A site made of β-strands and their adjoining loops poses a mixed chemical problem. Main-chain amides and carbonyls need hydrogen-bond partners once water is displaced, while aromatic, aliphatic and charged side chains each make their own demands nearby. Here the site belongs to a DUF3553 domain-containing protein from Acidobacteriota, and the binder is a helical minibinder of 70 residues.

Target sequence: MRLYAKGDRVTQPNYGPGTVTDANVRHTVIDFDQHGLRTFVTSLVVLEPTDEPAPPPRSKAAKRGKRATPKSSGQPLAGARD

Starting binder: SSPVIRMFMEFLSPRLQRRFLRIYRYYKRRGGERKARLARRIVRRLFRNIRRSGDAEEAVRTFHKEIANN

The two are predicted to dock like this:
Amino acid sequence: MRLYAKGDRVTQPNYGPGTVTDANVRHTVIDFDQHGLRTFVTSLVVLEPTDEPAPPPRSKAAKRGKRATPKSSGQPLAGARD
Amino acid sequence: SSPVIRMFMEFLSPRLQRRFLRIYRYYKRRGGERKARLARRIVRRLFRNIRRSGDAEEAVRTFHKEIANN
Repeated sequence: MRLYAKGDRVTQPNYGPGTVTDANVRHTVIDFDQHGLRTFVTSLVVLEPTDEPAPPPRSKAAKRGKRATPKSSGQPLAGARD
Repeated sequence: SSPVIRMFMEFLSPRLQRRFLRIYRYYKRRGGERKARLARRIVRRLFRNIRRSGDAEEAVRTFHKEIANN
């Protein structure tokens, strides 16, 4: 059993990279870059350390608006890219 | 009290236990024994899944989706 610390960068086969937000011998909570917060049984979860840097913090309105991600401008305004 | 639900809850953190129970009680109150039987069937399957993956968060999310939609 591996016990990770808050702040550790890890990867998991189904969810990819994430940051540990809480951990104890029973449960490990990870904020995945692509899948958000998820809770695992510590003794059963398979995790590996990762060097992949954390994404920028998710600020609601400040710097991640619709211009910050291609996803927010990708399909609904495809004509804007034509 | 249902043995399968008790065994399933042993894999859940205290936060997830509270969330699961809130959902279960809400649907049981509205659907009675039909929803209670449905909940046990869903939980039996999810118990097998969580034993393989350790993914307690996904188990509770799936329970909510299935009990609400059936």

All structures are computer models, and all effects on binding are predicted from them rather than measured.

In the starting model, the main chain of binder residues G54, A56 and E57 hydrogen-bonds to the target strand bearing T39 and V41. Binder D55 meets target Y15 and F40, while binder E58 and R61 lie by target R38. Binder F11, S13, R15, L16 and I50 between them contact target H27, T39, V41 and L44. Each mutation is made in the working design, the best binder so far, and judged against it.

## Mutant 1: G54→W

In this binder, G54→W is predicted to reduce binding sharply. G54 lies in the loop between helices 3 and 4, where its main chain hydrogen-bonds to that of target V41. With tryptophan, no reliable complex emerges. The indole may not fit so close to the strand, or the loop may need backbone angles that glycine adopts most easily. G54 is retained.

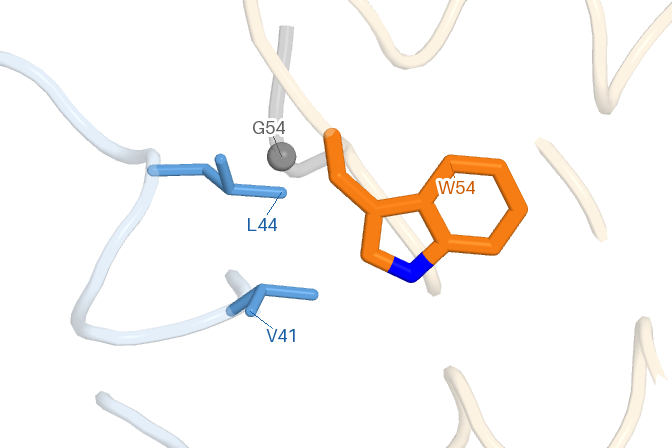
G54→W overlaid on the working design's pose, with the old residue in gray, the new one in orange, and target V41 and L44 in blue. Only one of the repeated predictions is pictured each time, with dashes for its possible hydrogen bonds; the text goes by what most predictions agree on, which may be fewer bonds.

## Mutant 2: S2→D

When S2→D is introduced, predicted affinity for the target falls, so serine stays. S2 sits in the N-terminal loop and makes no persistent contact with the target, yet the mutant's placement becomes uncertain. The contacts do not explain this loss.

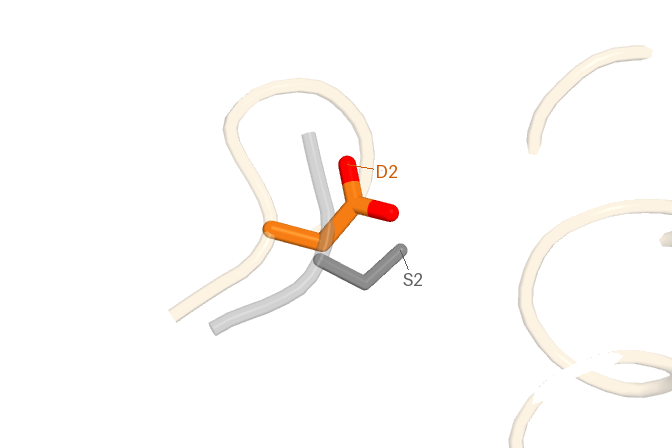
S2→D, with no target residue near enough to be drawn.

## Mutant 3: G54→V

The G54→V mutant is expected to bind much less tightly than the working design and is set aside. Glycine pairs with the main chain of target V41, whereas valine leaves the binding mode unresolved. Valine is far smaller than tryptophan, which suggests that even modest bulk, or the restricted backbone of a β-branched residue, disturbs this turn.

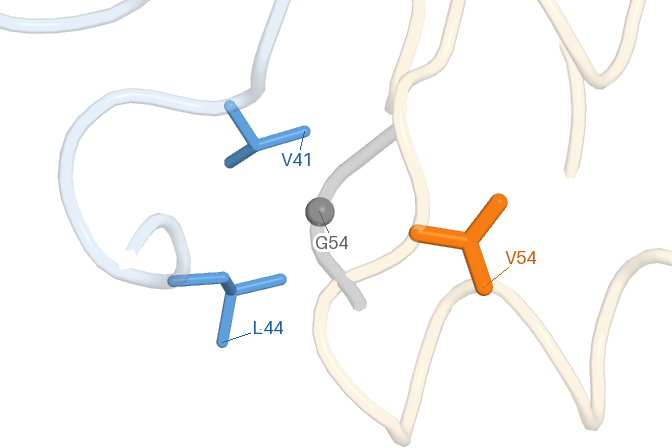
G54→V overlaid on the working design's pose, beside target V41 and L44.

## Mutant 4: S13→L

In this binder, S13→L greatly reduces predicted binding. S13, in the loop joining helices 1 and 2, rests against target H27 and forms a main-chain hydrogen bond with it. The leucine mutant cannot be placed with confidence. A small polar residue probably allows a close approach to the imidazole, and serine may also cap the start of helix 2, which leucine cannot do. S13 is kept.

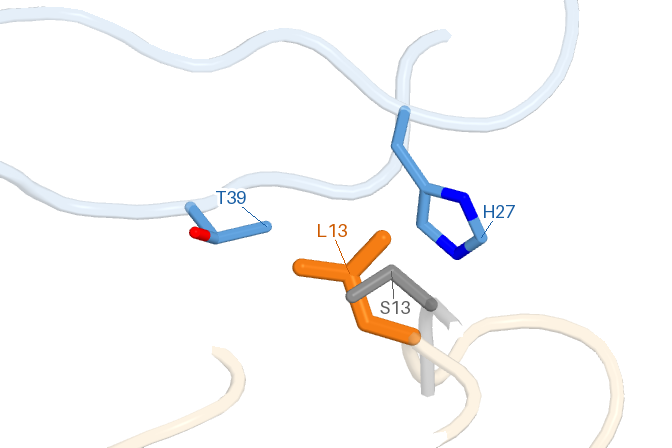
S13→L with target H27 and T39.

## Mutant 5: E57→K

With E57→K in the binder, computed affinity falls steeply. E57, near the start of helix 4, lies against target R38 and hydrogen-bonds to both the main chain and the side chain of target T39. Lysine gives no trustworthy model of the complex. It removes a hydrogen-bond acceptor and puts a positive charge beside an arginine, and either could account for the loss. The mutation is dropped.

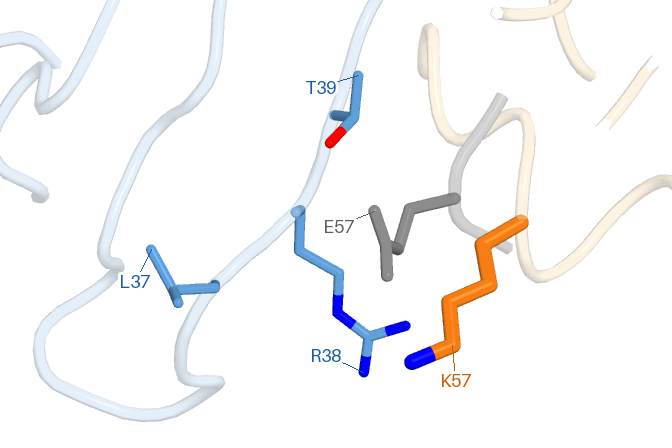
E57→K with target L37, R38 and T39.

## Mutant 6: L16→V

The L16→V mutant is predicted to bind far more weakly than the working design. L16 extends from helix 2 to press against target T39, and with valine the binder has no well-defined position. The shorter side chain may fail to reach the threonine, and its β-branching is less suited to a helix. Leucine remains.

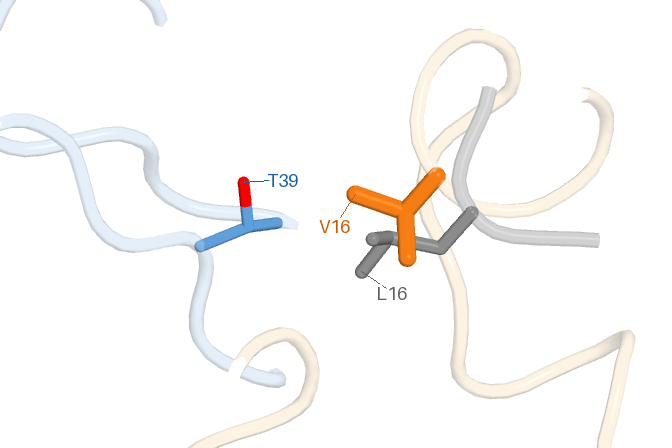
L16→V with target T39.

## Mutant 7: S53→Y

In this binder, S53→Y is predicted to reduce binding and is not kept. S53 ends helix 3 and only grazes target F40, L44 and V45. The tyrosine model is too uncertain to assign contacts. One possibility is that a large ring next to binder G54 crowds the loop's approach to the target.

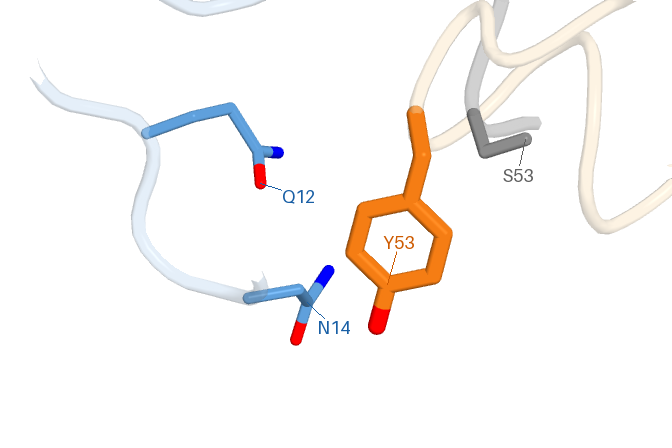
S53→Y with target Q12 and N14.

## Mutant 8: E57→D

When E57→D is introduced, predicted affinity rises substantially, and this mutant becomes the working design. Aspartate preserves the packing against target R38 and the hydrogen bonds to the main chain of target T39. It gives up the bond to the T39 side chain but now fits against that residue. With one methylene fewer, it plausibly holds the same negative charge in a snugger position and has less flexibility to lose. Together with the lysine result, this points to a preference for a short acid.

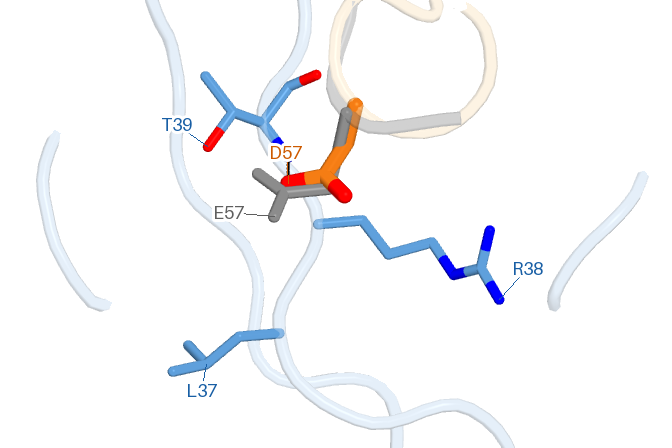
E57→D with target L37, R38 and T39.

## Mutant 9: F11→I

The F11→I mutant is expected to bind much less tightly than the working design. F11, on helix 1, covers target V41 and L44 and makes a main-chain hydrogen bond with target H27. Isoleucine yields no dependable arrangement of the two proteins. Although hydrophobic, it probably lacks the reach and flat surface that the ring brings to this patch. F11 stays.

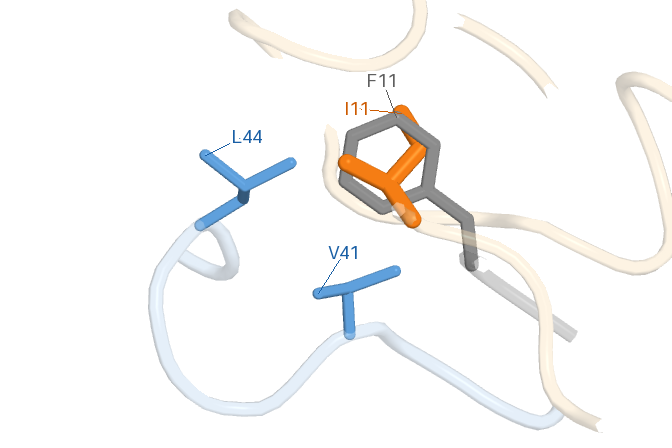
F11→I with target V41 and L44.

## Mutant 10: N49→Y

In this binder, N49→Y boosts predicted binding and is carried forward with D57. Position 49 is on helix 3, and neither residue makes lasting contact with the target, so the interface offers no explanation. An indirect effect is possible, since asparagine is a relatively poor helix former.

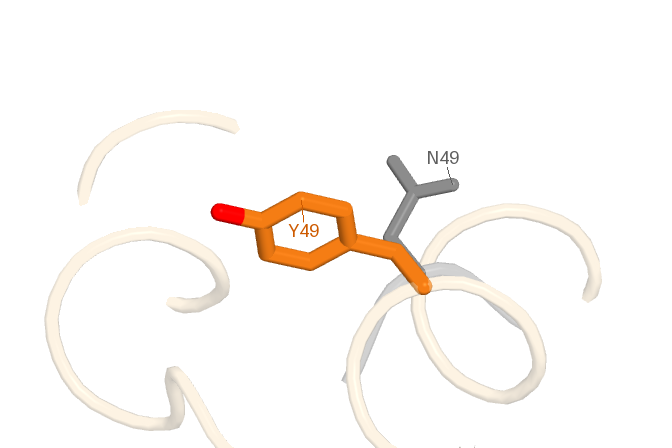
N49→Y, with no target residue near enough to be drawn.

## Mutant 11: R51→I

With R51→I in the binder, computed affinity roughly holds. Arginine and isoleucine both just brush target L44 from helix 3. The contact seems too peripheral for the exchange of a charge for a hydrophobic group to matter, and the working design keeps R51.

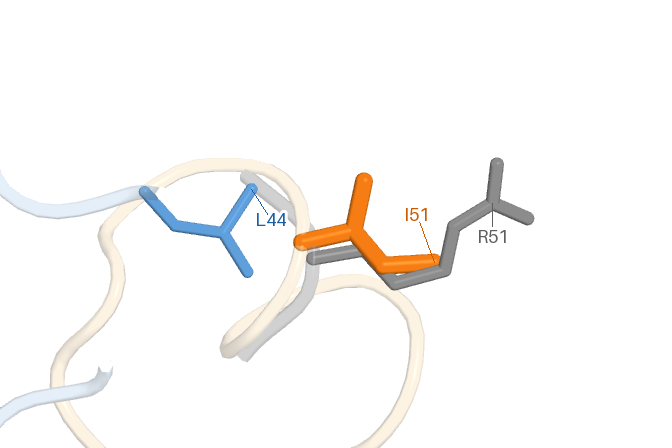
R51→I with target L44.

## Mutant 12: R61→K

The R61→K mutant is predicted to bind far more weakly than the working design. In that design, R61 on helix 4 lies against target R38 despite their shared positive charge. Lysine stays close to R38 but loses the packing. Arginines can associate through their flat guanidinium groups, so lysine may keep the repulsion without the compensating contact. R61 is retained.

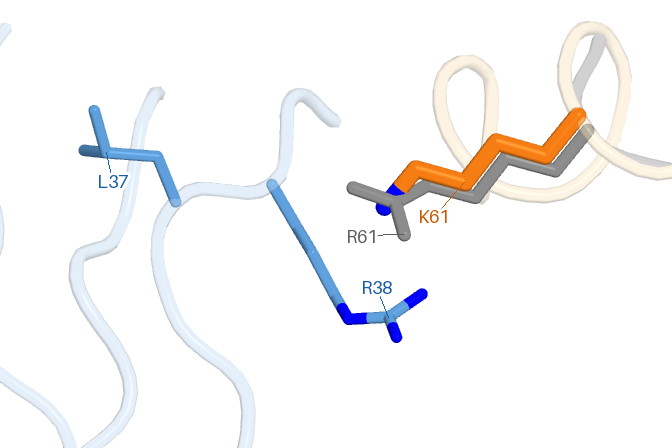
R61→K with target L37 and R38.

## Mutant 13: E58→A

In this binder, E58→A leaves predicted binding about the same and is not adopted. E58, on helix 4, forms a salt bridge with target R38. Alanine loses it and makes only glancing contact with target Y15. The bridge apparently contributes little overall, as is common when charged groups interact almost as well with water.

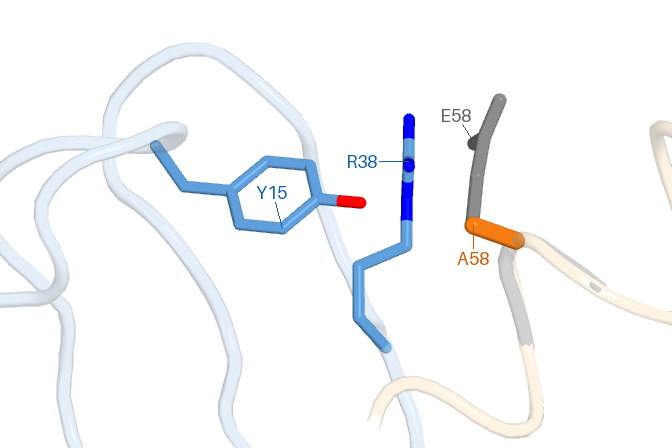
E58→A with target Y15 and R38.

## Mutant 14: G54→D

When G54→D is introduced, predicted affinity falls sharply. Glycine again supplies the main-chain bond to target V41, while the aspartate mutant finds no convincing placement. Aromatic, branched and acidic replacements all fare badly, suggesting that the difficulty is having a side chain here at all. Glycine stays.

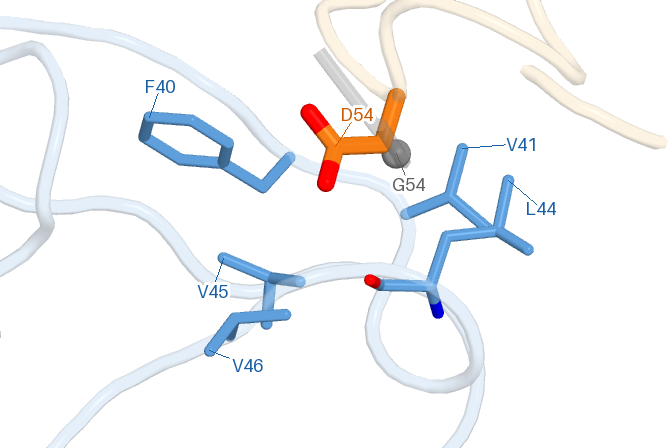
G54→D with target F40, V41, L44, V45 and V46.

## Mutant 15: E58→G

The E58→G mutant is expected to bind more tightly than the working design and replaces it, retaining Y49 and D57. Like alanine, glycine gives up the salt bridge to target R38 and only skims target Y15. Because alanine brings no gain, removing the charge is not a sufficient explanation. Extra backbone freedom near the start of helix 4 may help the neighboring residues settle on the strand, but the contacts do not establish this.

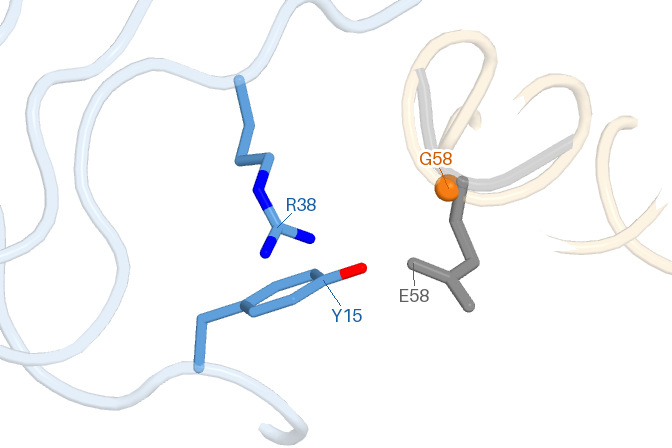
E58→G with target Y15 and R38.

## Mutant 16: F11→Y

In this binder, F11→Y is predicted to leave binding essentially unaltered, so phenylalanine remains. Tyrosine reproduces both the packing against target V41 and L44 and the main-chain bond with target H27. Set beside the isoleucine result, this suggests that the aromatic ring matters and that an added hydroxyl is tolerated.

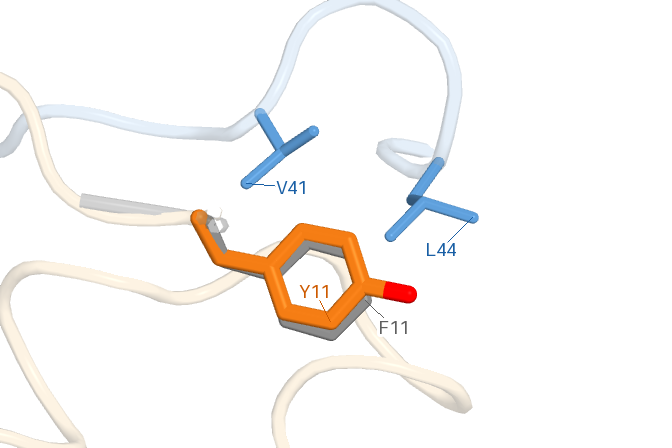
F11→Y with target V41 and L44.

## Mutant 17: I50→G

With I50→G in the binder, computed affinity falls steeply, and isoleucine is kept. In the working design, I50 on helix 3 touches target V41 and L44 only lightly, and glycine makes no sustained contact. So slight a contact hardly explains so large a loss. Glycine may also destabilize the middle of a packed region or the helix leading into the G54 loop.

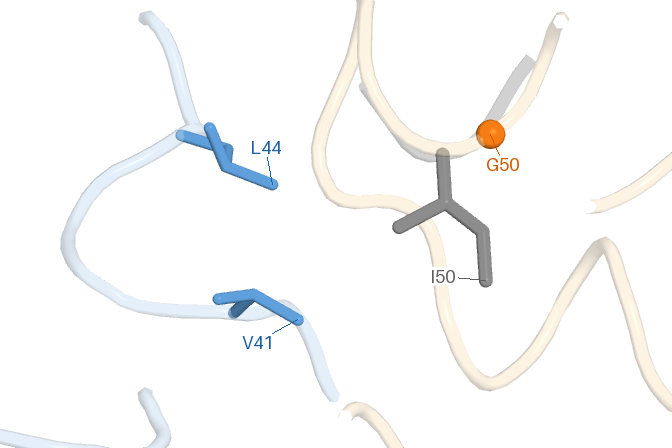
I50→G with target V41 and L44.

## The resulting design and the target's preferences

The best design overall carries N49→Y/E57→D/E58→G. It is predicted to bind far better than the starting binder, and its interface is modelled with confidence.

Final sequence: SSPVIRMFMEFLSPRLQRRFLRIYRYYKRRGGERKARLARRIVRRLFRYIRRSGDADGAVRTFHKEIANN

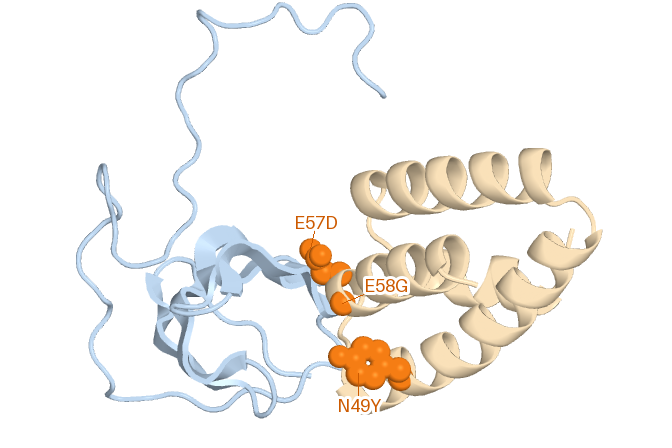
The whole final complex, with the target in pale blue, the binder in pale orange, and N49→Y/E57→D/E58→G as orange spheres.

The predictions favor a binder that lays its main chain against the target strand at T39 and V41, using positions 54, 56 and 57. Glycine is preferred at 54 over every replacement tried. At 57, aspartate is much preferred to glutamate, and lysine is strongly disfavored. Binder D55 hydrogen-bonds to target Y15 and rests against Y15 and F40, while binder E10 makes a main-chain bond with target R26, although neither position is tested by mutation.

Around this core, the models favor an aromatic ring at binder position 11 over target V41 and L44, a small serine at 13 against target H27, leucine at 16 on target T39, and arginine at 61 against target R38. Isoleucine at 50, tyrosine at 49 and glycine at 58 are also favored, perhaps indirectly. Position 51 tolerates isoleucine, and the salt bridge from 58 appears dispensable.

The predictions argue against added bulk at 13, 53 and 54, against glycine at 50 and, for unclear reasons, against aspartate at 2. They also caution against matching only charge or hydrophobicity: F11→I, L16→V and R61→K each preserve that character, yet each carries a large predicted cost in binding.